The site on this target, a cystatin domain-containing protein from the IRL clade, is mostly the face of a beta sheet, where leucines and phenylalanines lie among polar side chains. A binder has to cover the greasy groups without stranding their polar neighbours, which give up water when buried and need new hydrogen-bond partners. The binder here is a nanobody. None of these molecules was made or tested, so every structure and outcome is a prediction.

Target sequence: MKFQSIVFLIVVMLASTDKNQAIPPEGGSSNNVSDPHVIDIANFAVTEFNKGNILLLKLKLVKVIKAESQVLVGGFVNNQLTISASQRFNYDIHKYEAVVLEKPSEQFRNLTSFKRVHD

Starting nanobody: QVQLVESGGGLVQAGGSLRLSCVVSGSISNIIMMGWYRQAPGKQRELVAAIFSSGITYYVDSVKGRFTISKDNAKKTVYLQMNSLKPEDTADYFCNLQYQRGRLRSVWGQGTQVTVSS

The two are predicted to dock like this:
Amino acid sequence: MKFQSIVFLIVVMLASTDKNQAIPPEGGSSNNVSDPHVIDIANFAVTEFNKGNILLLKLKLVKVIKAESQVLVGGFVNNQLTISASQRFNYDIHKYEAVVLEKPSEQFRNLTSFKRVHD
Amino acid sequence: QVQLVESGGGLVQAGGSLRLSCVVSGSISNIIMMGWYRQAPGKQRELVAAIFSSGITYYVDSVKGRFTISKDNAKKTVYLQMNSLKPEDTADYFCNLQYQRGRLRSVWGQGTQVTVSS
């Protein structure tokens, strides 16, 4: 299994102070938002969110704004994404935070959190 | 400093049950996950079960349906209920805690031995 060493979670705290972050936080790492794997995780998050919602509340991914991941003991990876998505009904675009837990060796994925962020 | 103390291991006949406990001491913030791992002689330590702050649990295939991980936040304790034990479950069992305190931190307990006789 190929896995970039990625250092995370202070990034959740740093998302509130993300300007001028000079040193990546230990335990988490910033990922390239254009990386196909990051985009795949973002699509997974939106798809899973939509499964629990009626058509009028369903979302369409617009872009990934920020992507960070944290390697955990046991071969888990905790992915934190900030995305923009449009509501299908009215086309409004809003920001969301999504957390996707992975265990890549088992092809395991789970959407653990999905919430709207104040603009 | 955060410390983990496991207990509840012992000798048991195949088909029997044990409940392992992992007590967390010290000041803890931002727990990410807790888990049970095991190591048989001459083998690498392997994941058995994990419980995440979200409440999501994960089990390796060899223990699904037989083992249950749970936690009691008031007692700062994580449990592993082991039912229908097999000789292949014989190992040293370790608790692990990952939490955020500035940086991501990982703490291991000392282990508790489980021996399953046929």

Residues are numbered sequentially along each chain, not by an antibody scheme. Each mutant is built on the best design so far and compared with it.

## Mutant 1: A50->V + F52->Y

In the binder's CDR2, A50 rests on the target's F76, and F52 on F76 and L101. With A50->V + F52->Y, the design comes out behind in the prediction. It has no reliable docked position. Both edits add bulk near F76, so crowding is plausible, but neither can be blamed separately.

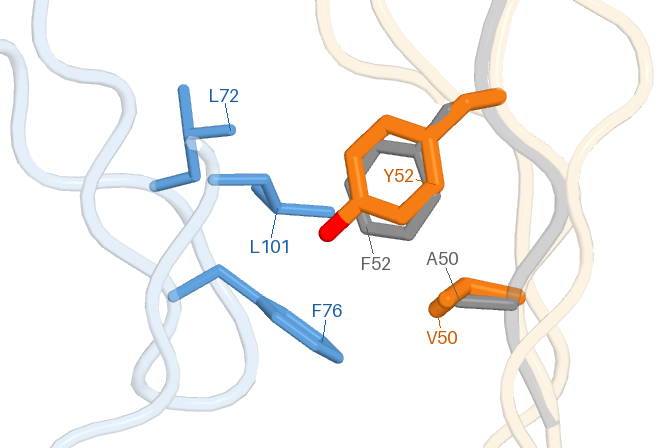
A50->V + F52->Y laid onto the earlier pose near L72, F76 and L101, with old side chains gray, new ones orange and target residues blue. Throughout, dashed lines are the polar contacts of just the one model drawn; the text counts only contacts that most of the models share.

## Mutant 2: S54->N

S54->N lengthens a CDR2 residue that only grazes the target's T112. The prediction is essentially unchanged, and the edit is not kept. N54 now packs against T112, while the binder's L104 loses touch with the target's Q70; the two changes may cancel.

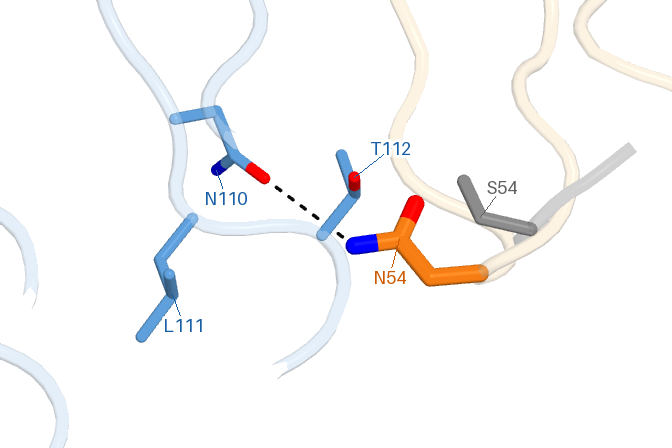
S54->N beside the target's N110, L111 and T112.

## Mutant 3: F52->L + S54->N

F52->L + S54->N pairs that asparagine with a smaller replacement for the ring lying on the target's F76 and L101. This mutant is expected to be a stronger binder, and both edits are carried forward.

The pose shifts. L52 contacts the target's L101, F108, N110 and T112, while N54 hydrogen-bonds to N110 and the backbone of L111. The binder's Q100 also gains a hydrogen bond to the target's Q80. Since N54 alone changed little, leucine probably lets CDR2 settle where the asparagine can find partners.

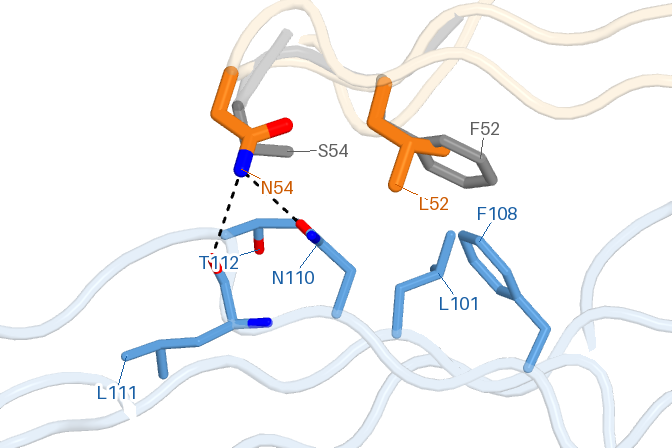
F52->L + S54->N, with the old binder laid onto the new pose, near L101, F108 and N110 to T112.

## Mutant 4: N96->E

N96, at the base of CDR3, brushes the target's V73. N96->E leaves the design far behind in the prediction, without a dependable pose. A negative charge beside a hydrophobic loop residue may be costly to bury.

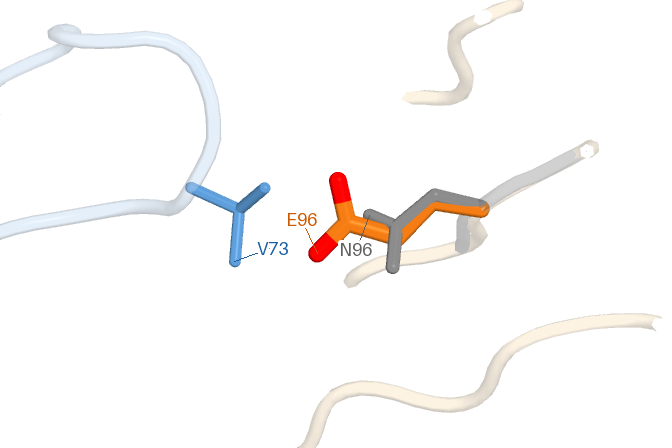
N96->E laid onto the earlier pose beside the target's V73.

## Mutant 5: M33->A

M33->A trims a CDR1 side chain that lies against the target's F76. A much weaker binder is expected, and the complex cannot be modelled with confidence. Methionine likely fills space beside the ring that a methyl group leaves empty.

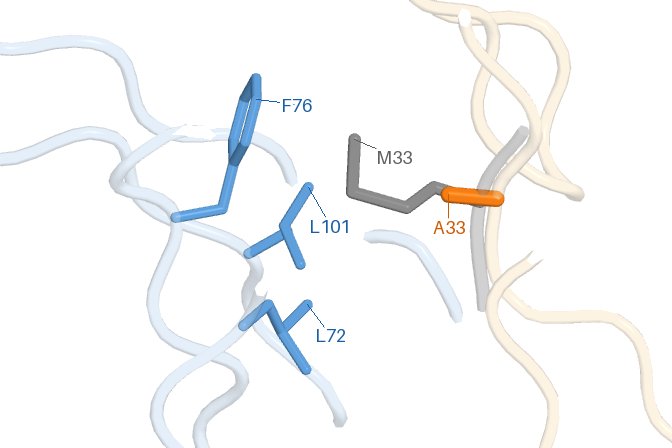
M33->A laid onto the earlier pose near the target's L72, F76 and L101.

## Mutant 6: I32->M + R103->S

I32, in CDR1, lightly touches the target's Q70, L72, N78 and L101; R103, in CDR3, has no lasting partner in this design. I32->M + R103->S comes out far behind in the prediction. No convincing pose emerges, and the sparse original contacts do not explain the loss.

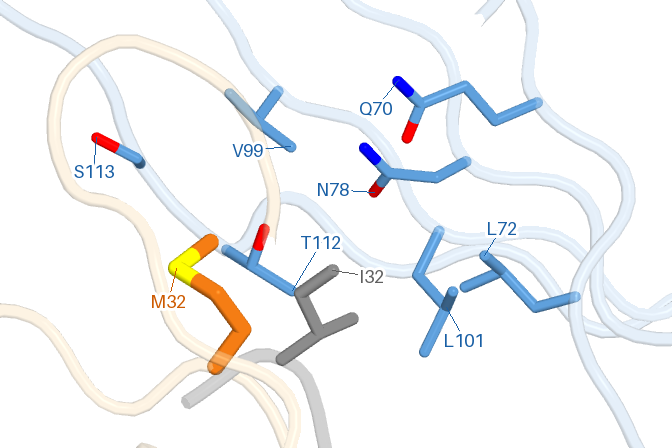
I32->M among target residues including Q70, L72, N78 and L101.

## Mutant 7: I32->W + L104->F

I32->W + L104->F puts aromatic rings at the lightly engaged I32 and at CDR3's L104, which sits on the target's L72. The result is expected to be a far weaker binder. Its placement is uncertain. Either ring, or both, may be too large for the space around L72.

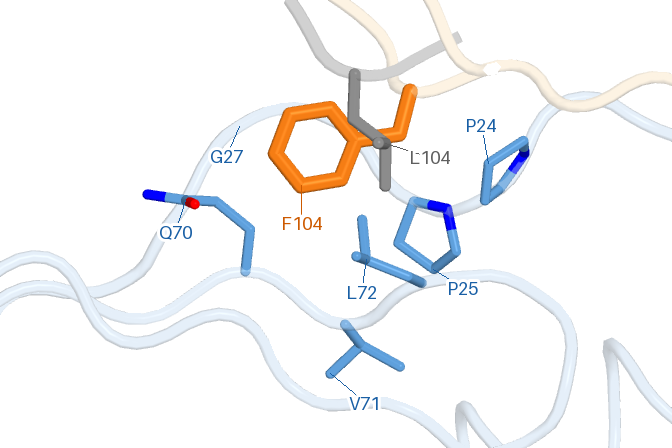
L104->F near the target's Q70, V71 and L72.

## Mutant 8: I56->Y

In CDR2, I56 leans on the target's N110. With I56->Y the design comes out ahead in the prediction and becomes the best design so far. Tyrosine keeps that contact and also reaches the target's F108, so the extra covered surface probably helps.

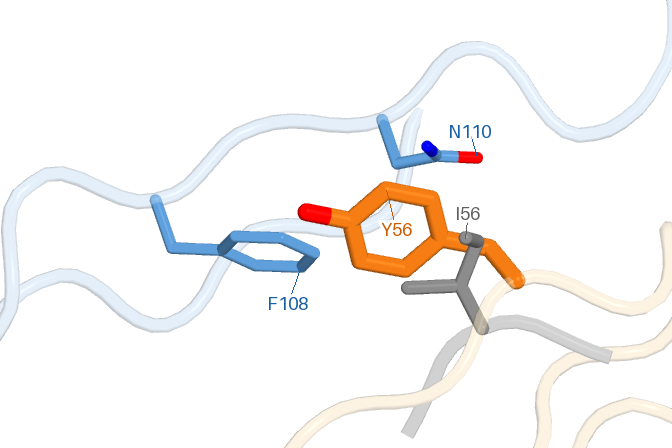
I56->Y beside the target's F108 and N110.

## Mutant 9: L104->K

L104->K places a charge where the binder's leucine meets the target's L72. The prediction puts this mutant far behind. Lysine still touches L72, and the binder's I32 now does too, so lost contact is not the explanation. Its charged tip may be poorly accommodated beside this greasy patch.

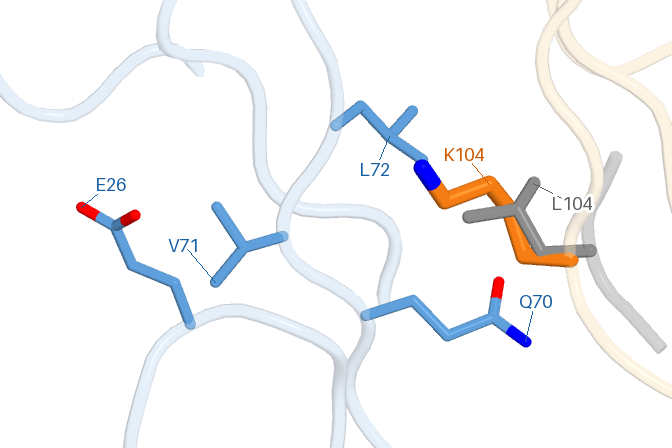
L104->K near the target's E26, Q70, V71 and L72.

## Mutant 10: Y56->F

Y56->F removes the hydroxyl from the ring lying against the target's F108 and N110. Predicted binding stays about level, and Y56 is retained. Phenylalanine makes the same contacts, suggesting that the hydroxyl adds little.

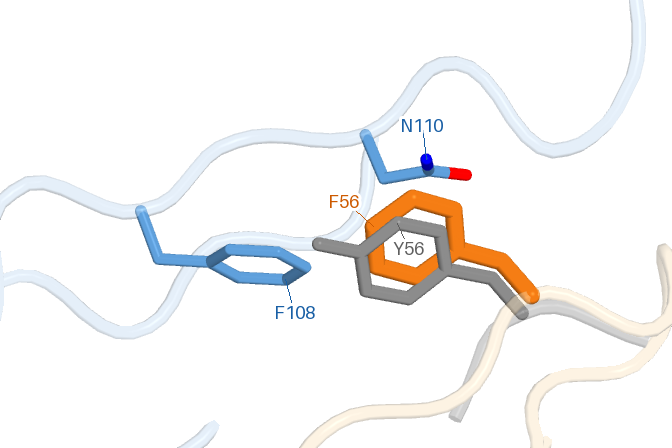
Y56->F beside the target's F108 and N110.

## Mutant 11: Q100->I

CDR3's Q100 hydrogen-bonds to the target's Q80. After Q100->I, a weaker binder is expected. Isoleucine only skims Q80, and a new contact between the binder's I32 and the target's L72 does not compensate. The short, branched side chain may simply fit this polar edge less well.

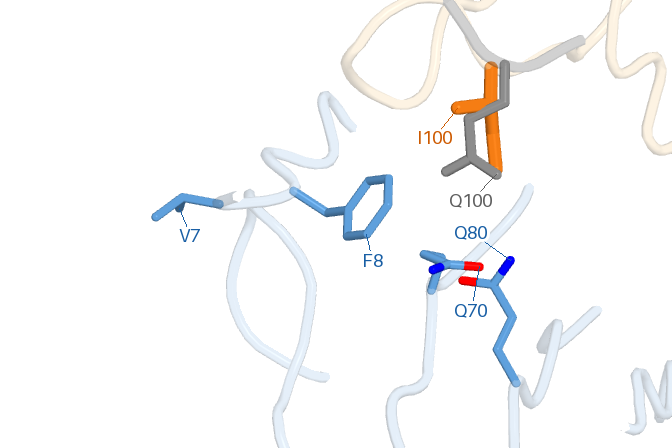
Q100->I near the target's Q70 and Q80.

## Mutant 12: L52->S + R103->K

The binder's L52 nestles among the target's L101, F108, N110 and T112, and R103 here touches E26. L52->S + R103->K falls far behind in the prediction. Lysine preserves the E26 contact, whereas serine is left with faint contacts to L101, N110 and T112. Lost packing at position 52 is the likelier cause, though the edits are not tested separately.

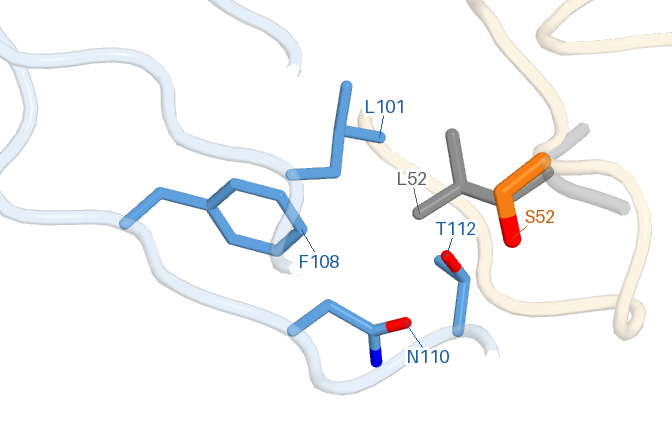
L52->S among the target's L101, F108, N110 and T112.

## Mutant 13: N54->V + Y56->I

N54->V + Y56->I replaces the binder's hydrogen-bond partner for N110 and the L111 backbone, along with its ring on F108 and N110. This design is expected to be a much weaker binder, and no trustworthy pose is found. It differs from mutant 3, which also has I56, only at position 54. That points to valine, whose side chain cannot form hydrogen bonds.

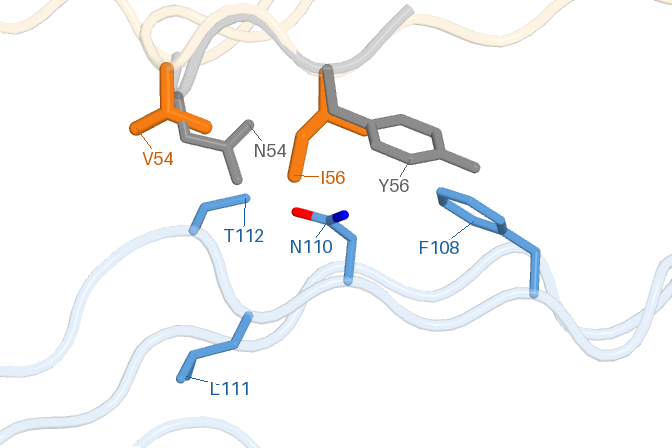
N54->V + Y56->I laid onto the earlier pose near the target's F108 and N110 to T112.

## Mutant 14: Y56->D + L104->P

Y56->D + L104->P changes both flanks of the interface: the ring on the target's F108 and N110, and the leucine on its L72. The pair comes out ahead in the prediction, and both edits join the best design so far.

D56 gives up F108 but hydrogen-bonds to N110, and P104 packs on Q70 as well as L72. The binder's I32 and M33 gain contacts with the target's L72 and L101, respectively. A polar bond may substitute for ring packing, and proline may stiffen CDR3, but the credit cannot be divided.

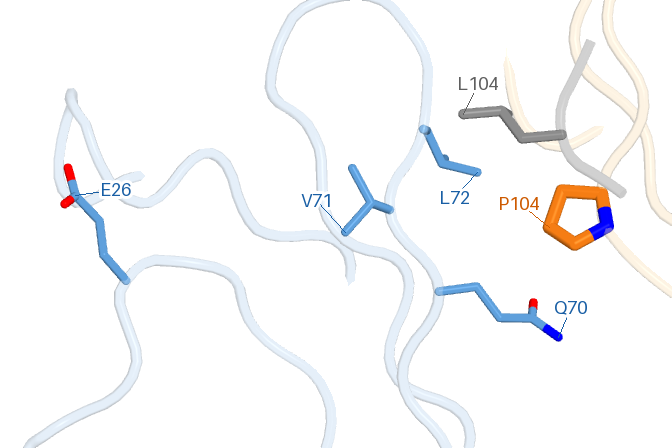
L104->P near the target's E26, Q70, V71 and L72.

## Mutant 15: Q98->I + G102->H

In CDR3, Q98 packs on the target's L72 and V73 and hydrogen-bonds to the V73 backbone, while G102 grazes Q70. With Q98->I + G102->H, a far weaker binder is expected. I98 keeps the packing but loses the bond, and H102 finds no steady partner. The pose moves, undoing the contacts that I32 and M33 had just gained. The missing bond is a likely cause, although replacing a flexible glycine could contribute.

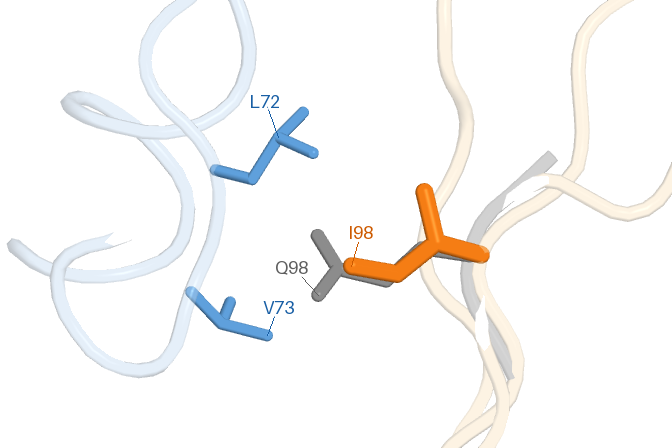
Q98->I beside the target's L72 and V73, with the old binder laid onto the new pose.

## Mutant 16: N54->K

N54->K replaces the amide that bonds to the target's N110 and L111 backbone and packs on T112. The mutant lands far behind in the prediction. Lysine makes neither bond and only brushes T112 and S113, while the binder's L52 loses T112. As with valine, the inference is that this spot rewards a short hydrogen-bonding side chain.

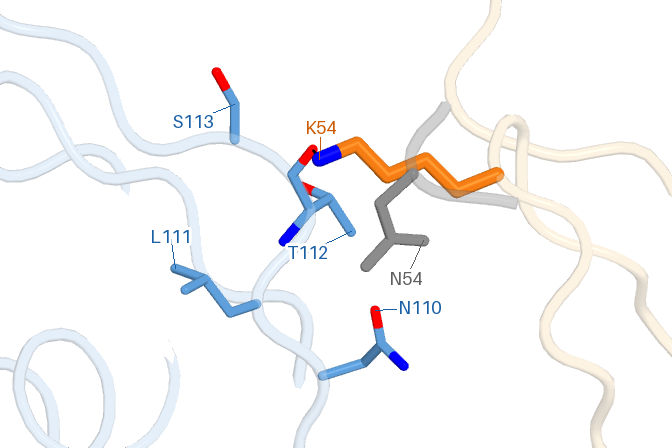
N54->K beside the target's N110 to S113.

## Mutant 17: Q100->M + G102->D

The binder's Q100 now hydrogen-bonds to the target's Q70, which G102 touches lightly. Q100->M + G102->D comes out about even in the prediction and is not adopted. M100 packs against Q70, and D102 makes no stable contact. Unless the edits offset each other, a long, flexible side chain can serve at position 100 without a hydrogen bond.

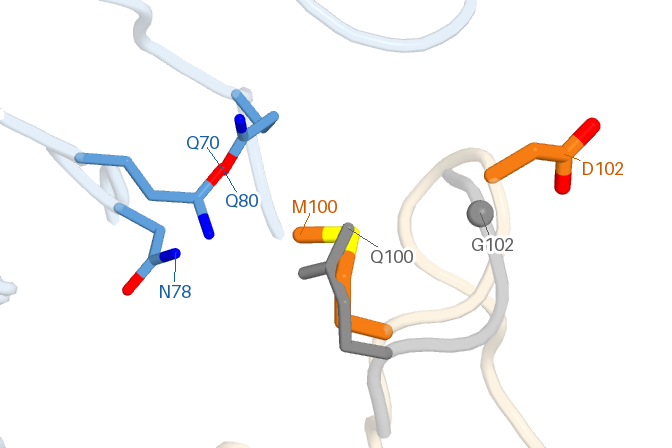
Q100->M + G102->D near the target's Q70, N78 and Q80.

## What this target wants from a binder

The best design overall is mutant 14, carrying F52->L + S54->N + I56->D + L104->P relative to the start. It is expected to be a much stronger binder than the starting nanobody, and its interface is modelled with confidence.

Final nanobody: QVQLVESGGGLVQAGGSLRLSCVVSGSISNIIMMGWYRQAPGKQRELVAAILSNGDTYYVDSVKGRFTISKDNAKKTVYLQMNSLKPEDTADYFCNLQYQRGRPRSVWGQGTQVTVSS

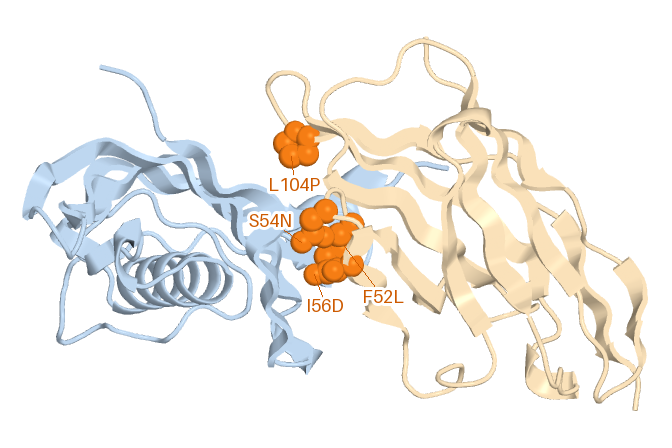
The final complex, with the target pale blue, the binder pale orange and side chains that differ from the start as orange spheres.

The predictions favor close hydrophobic cover for the target's L72, F76, L101 and F108, supplied by the binder's I32, M33, L47, L52, Y58 and P104. Position 33 needs more than alanine, and position 52 does best with leucine, paired with N54. The binder's framework residues Y37 and W108, never varied, cover the target's V73.

Around that core, the predictions favor well-placed hydrogen bonds: the binder's N54 to the target's N110 and L111 backbone, and Y37 and Q98 to the V73 backbone. Position 56 accepts an aromatic ring or, alongside P104, an aspartate. Position 100 appears to prefer a long, flexible side chain to a branched one.

They disfavor glutamate at binder position 96, lysine at 104, and valine or lysine at 54. On the less certain evidence of paired edits, they also warn against crowding the target's F76 or L72, shrinking L52 to serine, and giving up the backbone bond made by Q98.